A binder for the YdhG-like domain-containing protein from Actinomycetes faced a mixed chemical problem. The site interleaved aromatic rings with serines, charged side chains and exposed backbone, so covering its greasy parts also meant taking water away from polar groups that would need new partners.

The target sequence was: MSEKTMTVNEYLDGVDPDFRTELERIRKLVIELVPSVEESMSYRMPTLKYKDRALVYFTASKKHMSFYPSSWAIDEFKDRLQGYKTSAHAIQFTLDKPLPTELIEDLVLFHKRQIDEDRH

The starting binder, a nanobody, was: EVQLVESGGRLVRTGGSLRLSCAASGSTISNYNLGWFRQAPGKEREVVALILIGINAIWHADFVKGRFTISRDNAKNTVYLQMNSLKPEDTAVYYCAAERESTDEMYWGQGTQVTVSS

Co-folded model of the target and the binder:
Amino acid sequence: MSEKTMTVNEYLDGVDPDFRTELERIRKLVIELVPSVEESMSYRMPTLKYKDRALVYFTASKKHMSFYPSSWAIDEFKDRLQGYKTSAHAIQFTLDKPLPTELIEDLVLFHKRQIDEDRH
Amino acid sequence: EVQLVESGGRLVRTGGSLRLSCAASGSTISNYNLGWFRQAPGKEREVVALILIGINAIWHADFVKGRFTISRDNAKNTVYLQMNSLKPEDTAVYYCAAERESTDEMYWGQGTQVTVSS
């Protein structure tokens, strides 16, 4: 039994237009920050991969968006994530309180460094 | 290539609990993203729970609302799905899946039937 392969563009086409604009901003920011990433769909979740490892995931639901920079990045930056609903795995955010550019950059570069150092 | 065999599906009453197992062979599961999917008659296959090794994350679909828990035992090369507070709408064939992170290649078990009676 095979499962249909969806592209990140196709995923985003099905997302609320305002959430799509915000997720595309994050997508573009990560690609500019780490130009060698490759995007793919993992279990119907958009991911950007660096050196064949998942760097981040991002998703949308009906009520919010989620950014997955790794549990290690979330733990490291927990003081700066005050004010966002977080779990060990994800940062939830909305259009009223988007993730600031500098925060996204710091989260991403933290995880990128770990991949470069082969620590996880 | 990894081979996956699910077990543990059976008939249970509403409110009951069940643990599904997925035995892997041919490769160690520690290098794969792991998941449980389900397909009810007449519906599309849907993701239930995932282990995403690249970001050290566990994800569960909203429709299980903390009732189901994915886990793994690397020493036994086995993936589990603990299912609590079962409802008739959980009736489905449940599939174990492994995804090689580097290539996105997907491997599937043959499925195990879970039936929840009212």
């Amino acid at each position: 039994m095979s499962e249909k392969t969806m592209t990140v563009n196709e995923y985003l086409d099905g997302v609320d237009p305002d959430f799509r604009t915000e997720l595309e901003r994050i997508r573009k920011l990560v690609i500019e920050l780490v130009p060698s990433v490759e995007e793919s769909m993992s279990y119907r979740m958009p991911t950007l991969k660096y050196k064949d490892r998942a760097l981040v995931y991002f998703t949308a639901s009906k009520k919010h968006m989620s950014f997955y920079p790794s549990s290690w990045a979330i733990d490291e930056f927990k003081d700066r994530l005050q004010g966002y609903k977080t779990s060990a795995h994800a940062i939830q955010f909305t259009l009223d309180k988007p993730l600031p550019t500098e925060l996204i950059e710091d989260l991403v570069l933290f995880h990128k460094r770990q991949i470069d150092e082969d620590r996880h | 290539e990894v081979q996956l065999v699910e077990s543990g599906g059976r008939l249970v009453r509403t409110g009951g609990s069940l643990r599904l197992s997925c035995a892997a062979s041919g490769s160690t599961i520690s290098n794969y993203n792991l998941g449980w999917f389900r397909q009810a008659p007449g519906k599309e296959r849907e993701v239930v729970a995932l282990i995403l090794i690249g970001i050290n994350a566990i994800w569960h679909a909203d429709f299980v609302k903390g009732r189901f828990t994915i886990s793994r035992d690397n020493a036994k090369n086995t993936v589990y799905l603990q299912m609590n507070s079962l409802k008739p709408e959980d009736t489905a064939v449940y599939y174990c899946a492994a995804e090689r992170e580097s290539t996105d290649e997907m491997y599937w078990g043959q499925g195990t039937q879970v039936t929840v009676s009212s």

Every structure and every effect on binding described here was computed rather than measured. Residues are numbered sequentially along each chain, not by an antibody scheme.

At the start, the binder's Asn33, Phe37, Leu50, Leu52, Glu99 and Met106 surrounded target Tyr43. The CDR2 loop lay along target Tyr57, Tyr68 and Ser71, while CDR3 reached target Ser40, Lys49 and Arg53. Each trial made one or more swaps in the running best, initially this starting design.

The first trial put phenylalanine in place of Asn56 in CDR2, and it was predicted to be strongly deleterious. The asparagine had hydrogen-bonded to target Ser71 and rested against that serine and Trp72. With phenylalanine, the binder could not be placed reliably on the target. A bulky ring unable to make that hydrogen bond may have suited the spot poorly.

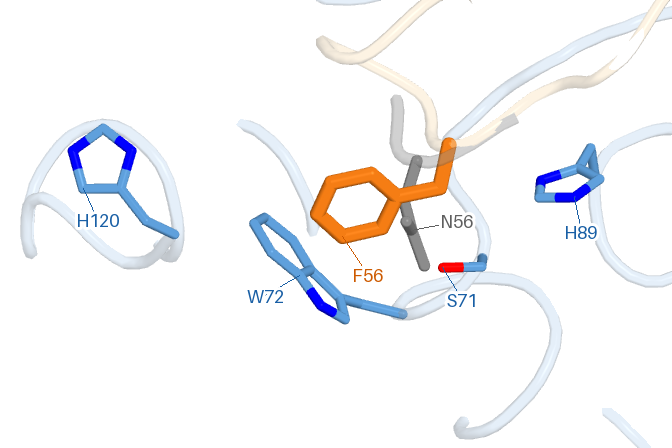
Phenylalanine (orange) in place of Asn56 (gray), with target Ser71, Trp72 and His89 in blue. Dashes in these pictures mark polar contacts in a single prediction; the text goes by what most predictions agree on, which may be fewer bonds.

Valine in place of both Leu50 in CDR2 and Ala97 in CDR3 was predicted to be beneficial. Position 50 still touched target Tyr43, while position 97 kept its backbone hydrogen bond to that tyrosine and now packed against it too. Binder Gly35 gained a backbone hydrogen bond to the same residue, and binder Arg45 engaged target Glu3 and Arg44, although binder Leu52 and Glu99 each gave up a contact with the tyrosine. The pair probably reshaped the pocket around the ring, and both valines were carried forward.

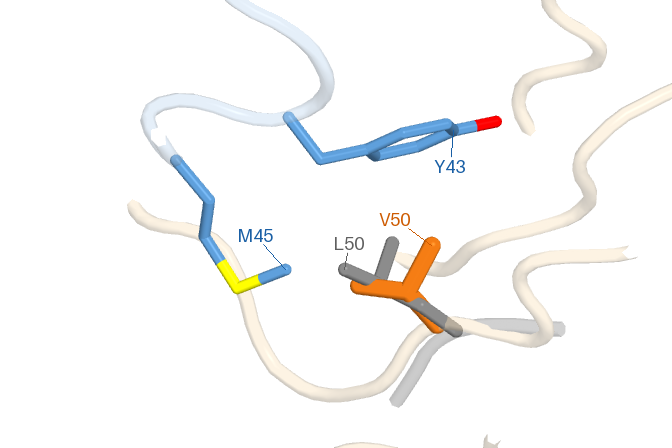
Valine in place of Leu50, with target Tyr43 and Met45.

Next came glycine in place of Asp104 in CDR3, a swap predicted to be neutral. The aspartate had made a hydrogen bond to target Ser40 and a salt bridge with target Lys49, whereas glycine only grazed the lysine. Those interactions may have done little more than repay the cost of stripping water from a carboxylate. The running best was unchanged.

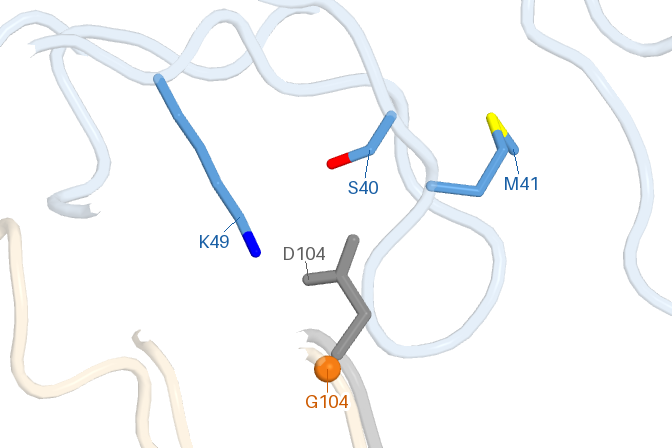
Glycine in place of Asp104, with target Ser40 and Lys49.

With asparagine in place of Asp104, the predicted effect was beneficial. The amide hydrogen-bonded to target Ser40 and Lys49, and binder Glu99 gained a hydrogen bond to the backbone of target Tyr43, while binder Leu52 let go of target Met45. A neutral amide is easier to dehydrate than a carboxylate, so it plausibly kept the same partners at lower cost. Asn104 joined the running best.

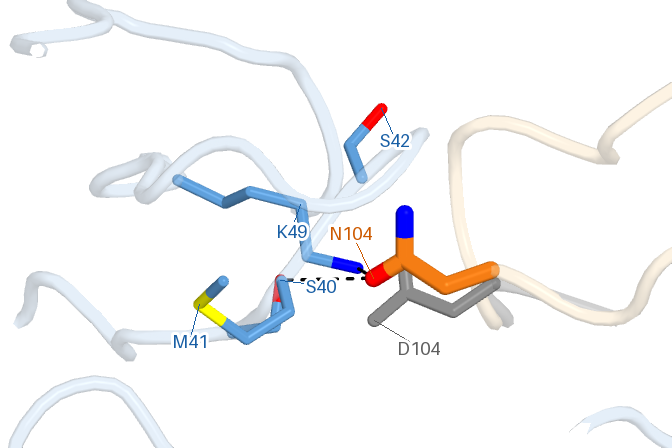
Asparagine in place of Asp104, with target Ser40, Ser42 and Lys49.

Aspartate in place of Gly54 in CDR2 was predicted to be deleterious. The backbone hydrogen bond to target His111 survived, and the new side chain added a salt bridge with target Arg53 and a hydrogen bond to the backbone of target Ala54. However, binder Ile55 and Glu101 lost their contacts with that alanine, and binder Ser102 left target Asp52. The aspartate seemed to win its contacts at its neighbours' expense.

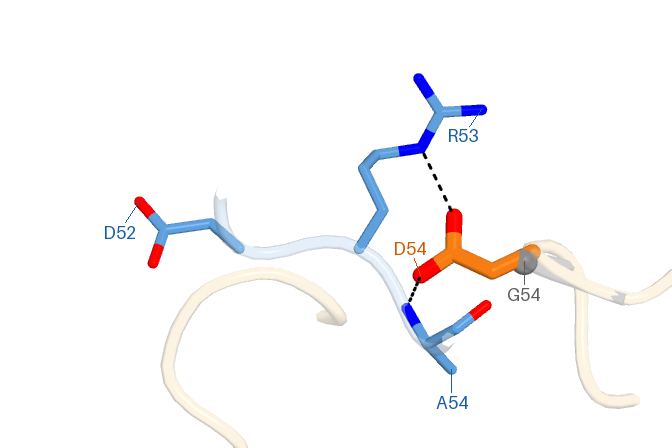
Aspartate in place of Gly54, with target Asp52, Arg53 and Ala54.

The next trial combined alanine in place of Gly54 with lysine in place of Glu101 in CDR3, and the prediction was sharply deleterious. The new methyl group touched target Ala54. Lysine kept the backbone hydrogen bond to target Lys49 but lost the glutamate's contacts with target Arg53 and Ala54. Crowding at position 54 or a positive charge near the arginine could have been responsible, but the trial could not separate them.

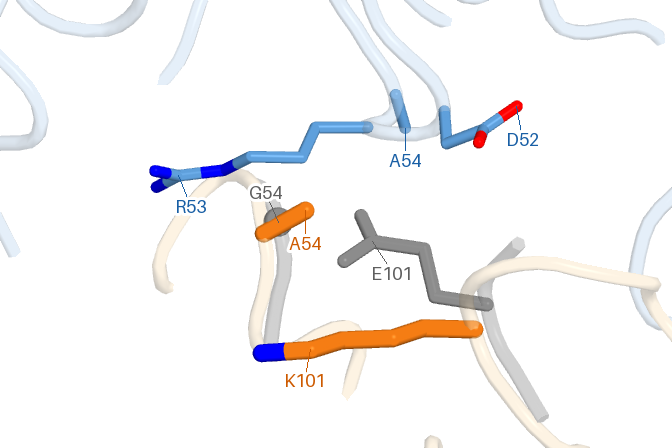
Alanine in place of Gly54 and lysine in place of Glu101, with target Asp52, Arg53 and Ala54.

Putting histidine in place of Ile55 in CDR2 was predicted to be highly deleterious. Isoleucine had nestled among target Ala54, Tyr57, Tyr68 and Ser70, with its backbone hydrogen-bonded to that of target Ser71. The variant gave no trustworthy bound structure. A flat, polar ring was probably a poor substitute for a branched hydrocarbon in this largely hydrophobic recess.

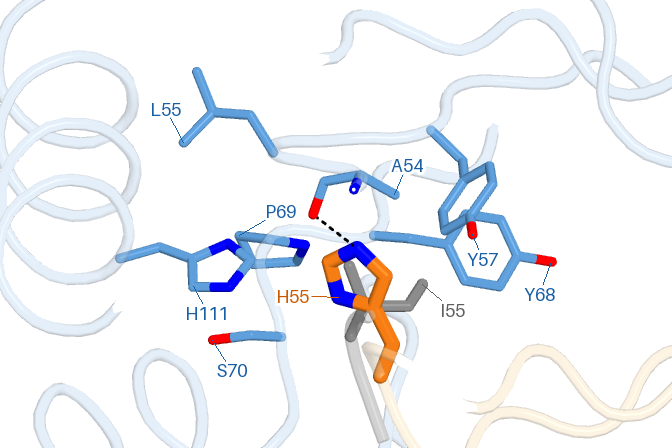
Histidine in place of Ile55, with target Ala54, Tyr57, Tyr68 and Ser70.

Two CDR3 swaps, leucine in place of Val97 and valine in place of Thr103, were together predicted to be strongly deleterious. Leucine still touched target Tyr43, but the backbone hydrogen bonds to that tyrosine from binder positions 33, 35 and 97 disappeared. Thr103 had only brushed target Lys49, and valine there found no lasting partner. The longer leucine may have displaced the ring, though either swap could have contributed.

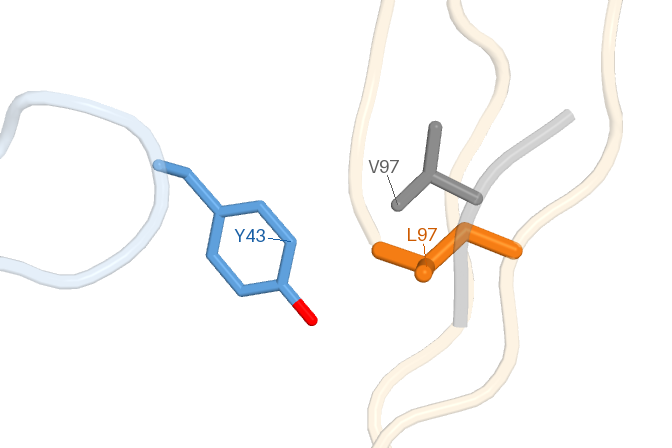
Leucine in place of Val97, with target Tyr43.

For tyrosine in place of Leu52 in CDR2, the prediction was deleterious. Leucine had leaned on target Tyr57, and the larger ring also reached target Ser42, Tyr43 and Met45. Meanwhile, binder Arg45, Val47 and Ile55 lost contacts with target Arg44, Tyr43 and Ala54, respectively. The added bulk apparently unsettled the fit elsewhere.

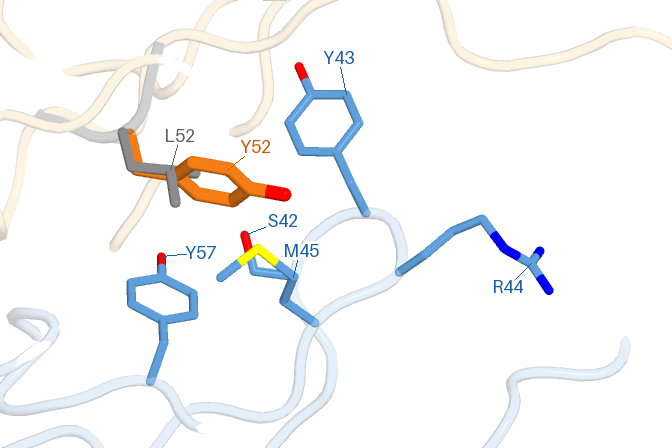
Tyrosine in place of Leu52, with target Ser42, Tyr43, Met45 and Tyr57.

Proline in place of Glu101 was predicted to be neutral and was not kept. The backbone hydrogen bond to target Lys49 remained, while the packing against target Arg53 and the hydrogen bond to target Ala54 were lost. Either the glutamate's side chain contributed little overall, or proline's rigidity made up for its absence.

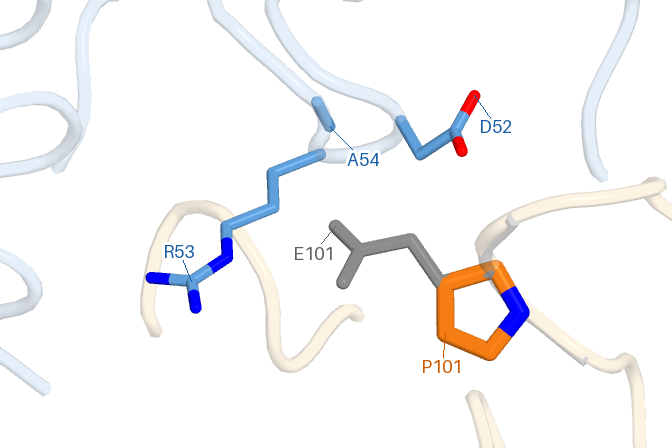
Proline in place of Glu101, with target Asp52, Arg53 and Ala54.

A trial of methionine in place of Thr103 had a severely deleterious predicted effect. Threonine had scarcely met target Lys49, and methionine made no persistent contact, so direct interactions explained little. Nearby, however, binder Glu99, Ser102 and Asn104 lost hydrogen bonds to target Tyr43, Lys49 and Ser40, respectively. Threonine may have helped hold CDR3 in shape, which was further reason not to blame the earlier paired result on Leu97 alone.

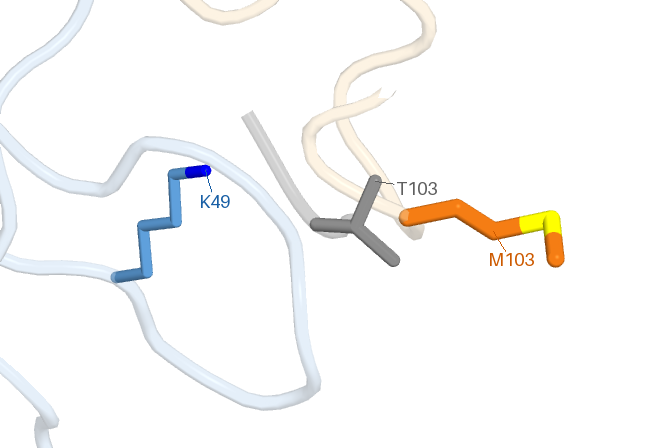
Methionine in place of Thr103, with target Lys49.

Phenylalanine in place of Leu34 in CDR1, paired with asparagine in place of Ile55, was predicted to be strongly deleterious. Leu34 had hardly touched target Tyr43, whereas Ile55 had filled the recess by target Tyr57 and Tyr68. No dependable complex emerged. A polar amide in that recess was a likely cause, although the phenylalanine could not be cleared.

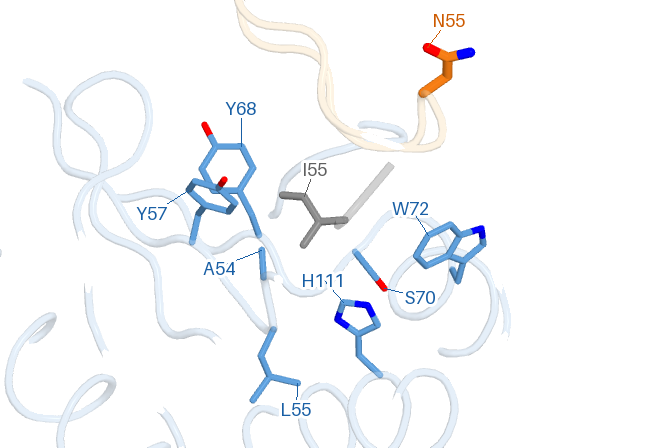
Asparagine in place of Ile55, laid onto the earlier design's pose, with target Ala54, Tyr57 and Tyr68.

Threonine was then tried in place of Gly54 and was predicted to be deleterious. It preserved the backbone hydrogen bond to target His111 and added packing against target Arg53 and Ala54, but binder Ile58 lost its hold on target His89. As with aspartate, local gains came with losses elsewhere, suggesting that the loop relied on glycine's small size or backbone freedom.

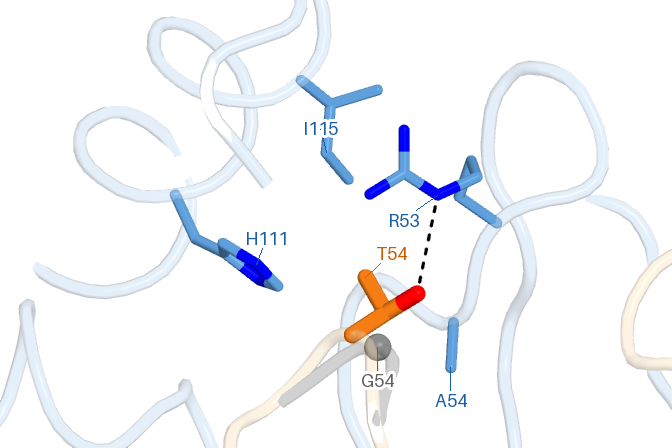
Threonine in place of Gly54, with target Arg53, Ala54 and His111.

Alanine in place of Val97, a return to the starting residue, had a deleterious predicted effect. The backbone hydrogen bond to target Tyr43 persisted, but the packing against the ring vanished, and binder Val47 and Glu99 also lost contacts with it. This trial isolated one of the two earlier valine swaps and indicated that Val97 contributed in its own right. The separate value of Val50 remained unknown.

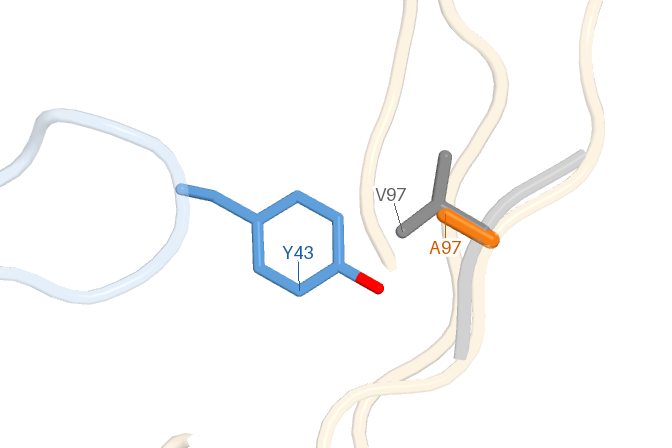
Alanine in place of Val97, with target Tyr43.

Within CDR2, asparagine in place of Ile55 together with leucine in place of Trp59 was predicted to be highly deleterious. The tryptophan had covered target Met45 and Tyr68, sharing the latter with the isoleucine. The variant had no convincing placement on the target. Both swaps removed hydrophobic surface from the same patch, so their shares could not be told apart.

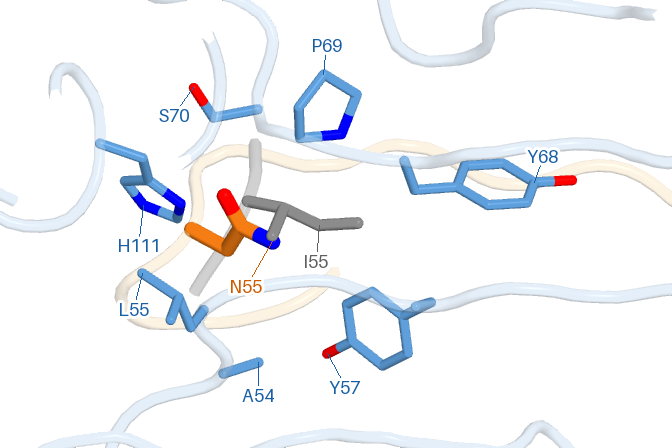
Asparagine in place of Ile55, with target Tyr57, Tyr68 and Ser70.

With histidine in place of Asn56 and leucine in place of Glu101, the prediction was strongly deleterious. Histidine reproduced the asparagine's contacts with target Ser71, Trp72 and His89. Leucine lost the glutamate's contacts with target Arg53 and Ala54, but proline had shed those without a predicted penalty. The contacts therefore did not explain this result.

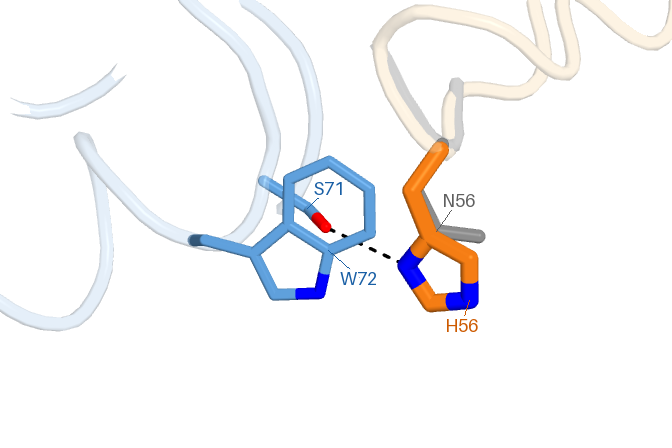
Histidine in place of Asn56, with target Ser71 and Trp72.

Aspartate in place of Leu34 in CDR1 was predicted to be beneficial. Like leucine, it made only glancing contact with target Tyr43. Elsewhere, binder Arg45 gained packing against target Met1, and binder Asn33 stopped packing against the tyrosine. These changes offered no clear explanation, and any effect was presumably indirect. Asp34 entered the running best.

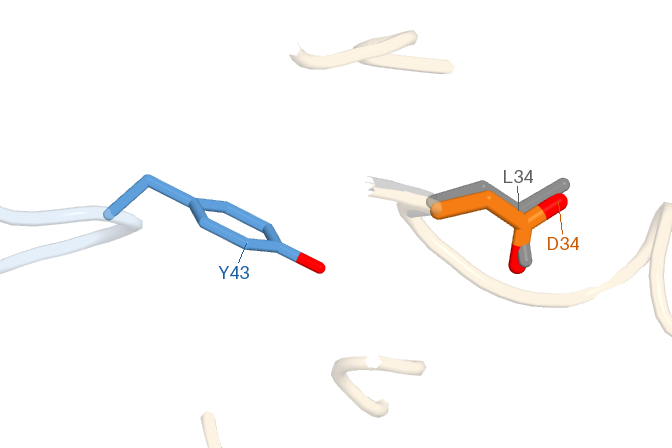
Aspartate in place of Leu34, with target Tyr43.

The following trial put alanine in place of Ile55 and valine in place of Thr103, with a severely deleterious predicted effect. No reliable bound arrangement was found. Alanine probably left the recess by target Tyr57 and Tyr68 underfilled, while valine removed a hydroxyl from a CDR3 position that had already appeared sensitive. Either or both could have mattered.

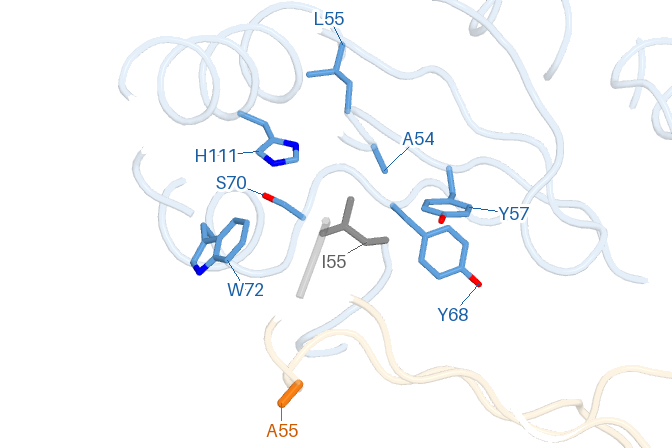
Alanine in place of Ile55, laid onto the earlier design's pose, with target Ala54, Tyr57 and Tyr68.

Methionine in place of Gly54 was predicted to be deleterious. Glycine's backbone had by then been hydrogen-bonding to target Arg53 as well as His111. Methionine kept only the latter bond, while packing against target Arg53, Ala54 and Ile115. Binder Ile55 lost touch with target Ala54, and binder Asn56 lost its backbone hydrogen bond to target Ser71, again suggesting that a side chain here disturbed the loop.

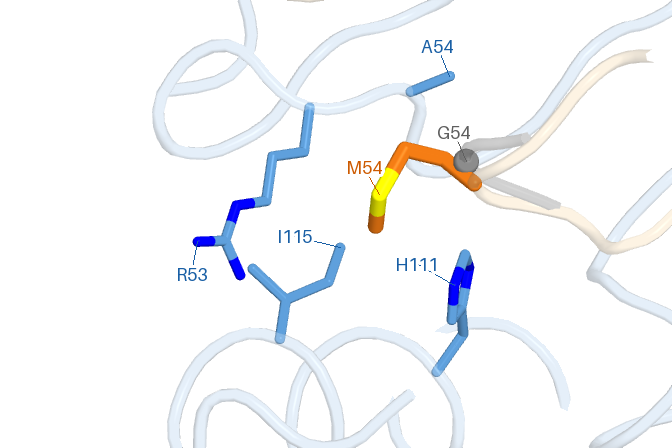
Methionine in place of Gly54, with target Arg53, Ala54, His111 and Ile115.

The best design overall carried aspartate in place of Leu34, valine in place of Leu50 and Ala97, and asparagine in place of Asp104. Together, these swaps were predicted to be strongly beneficial relative to the start.

Its sequence was: EVQLVESGGRLVRTGGSLRLSCAASGSTISNYNDGWFRQAPGKEREVVAVILIGINAIWHADFVKGRFTISRDNAKNTVYLQMNSLKPEDTAVYYCVAERESTNEMYWGQGTQVTVSS

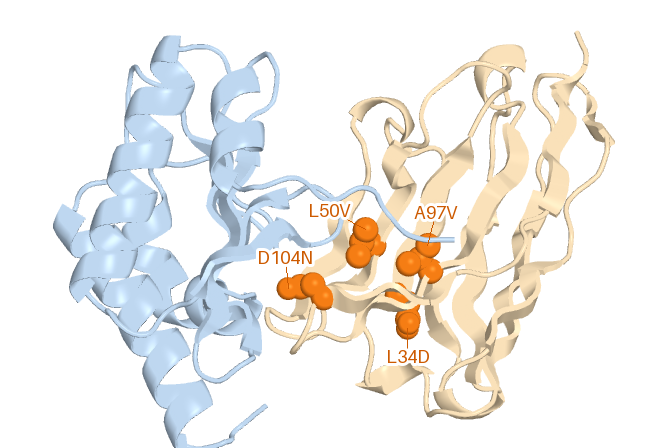
The whole final complex, with the target in pale blue, the binder in pale orange and the side chains that differ from the start as orange spheres.

The predictions favored a binder that enclosed target Tyr43 closely, with packing from Phe37, Val47, Val50, Val97, Glu99 and Met106 and backbone hydrogen bonds from positions 33, 35 and 97. Valine suited position 97 better than alanine did. At the patch around target Tyr57 and Tyr68, they favored keeping the binder's hydrophobic Leu52, Ile55 and Trp59, with glycine at 54 and a small polar asparagine at 56, although Trp59 was never changed alone. In CDR3, they preferred a neutral amide at 104, facing target Ser40 and Lys49, and threonine at 103. Aspartate was favored at binder position 34 for reasons that remained unclear.

The binder swaps that the predictions argued against were added side chains at 54, polar or smaller residues at 55, large rings at 52 or 56, and replacements for Thr103. Extra contacts at a swapped residue were a poor guide on their own, and the modelled interface generally favored side chains that fitted without dislodging their neighbours.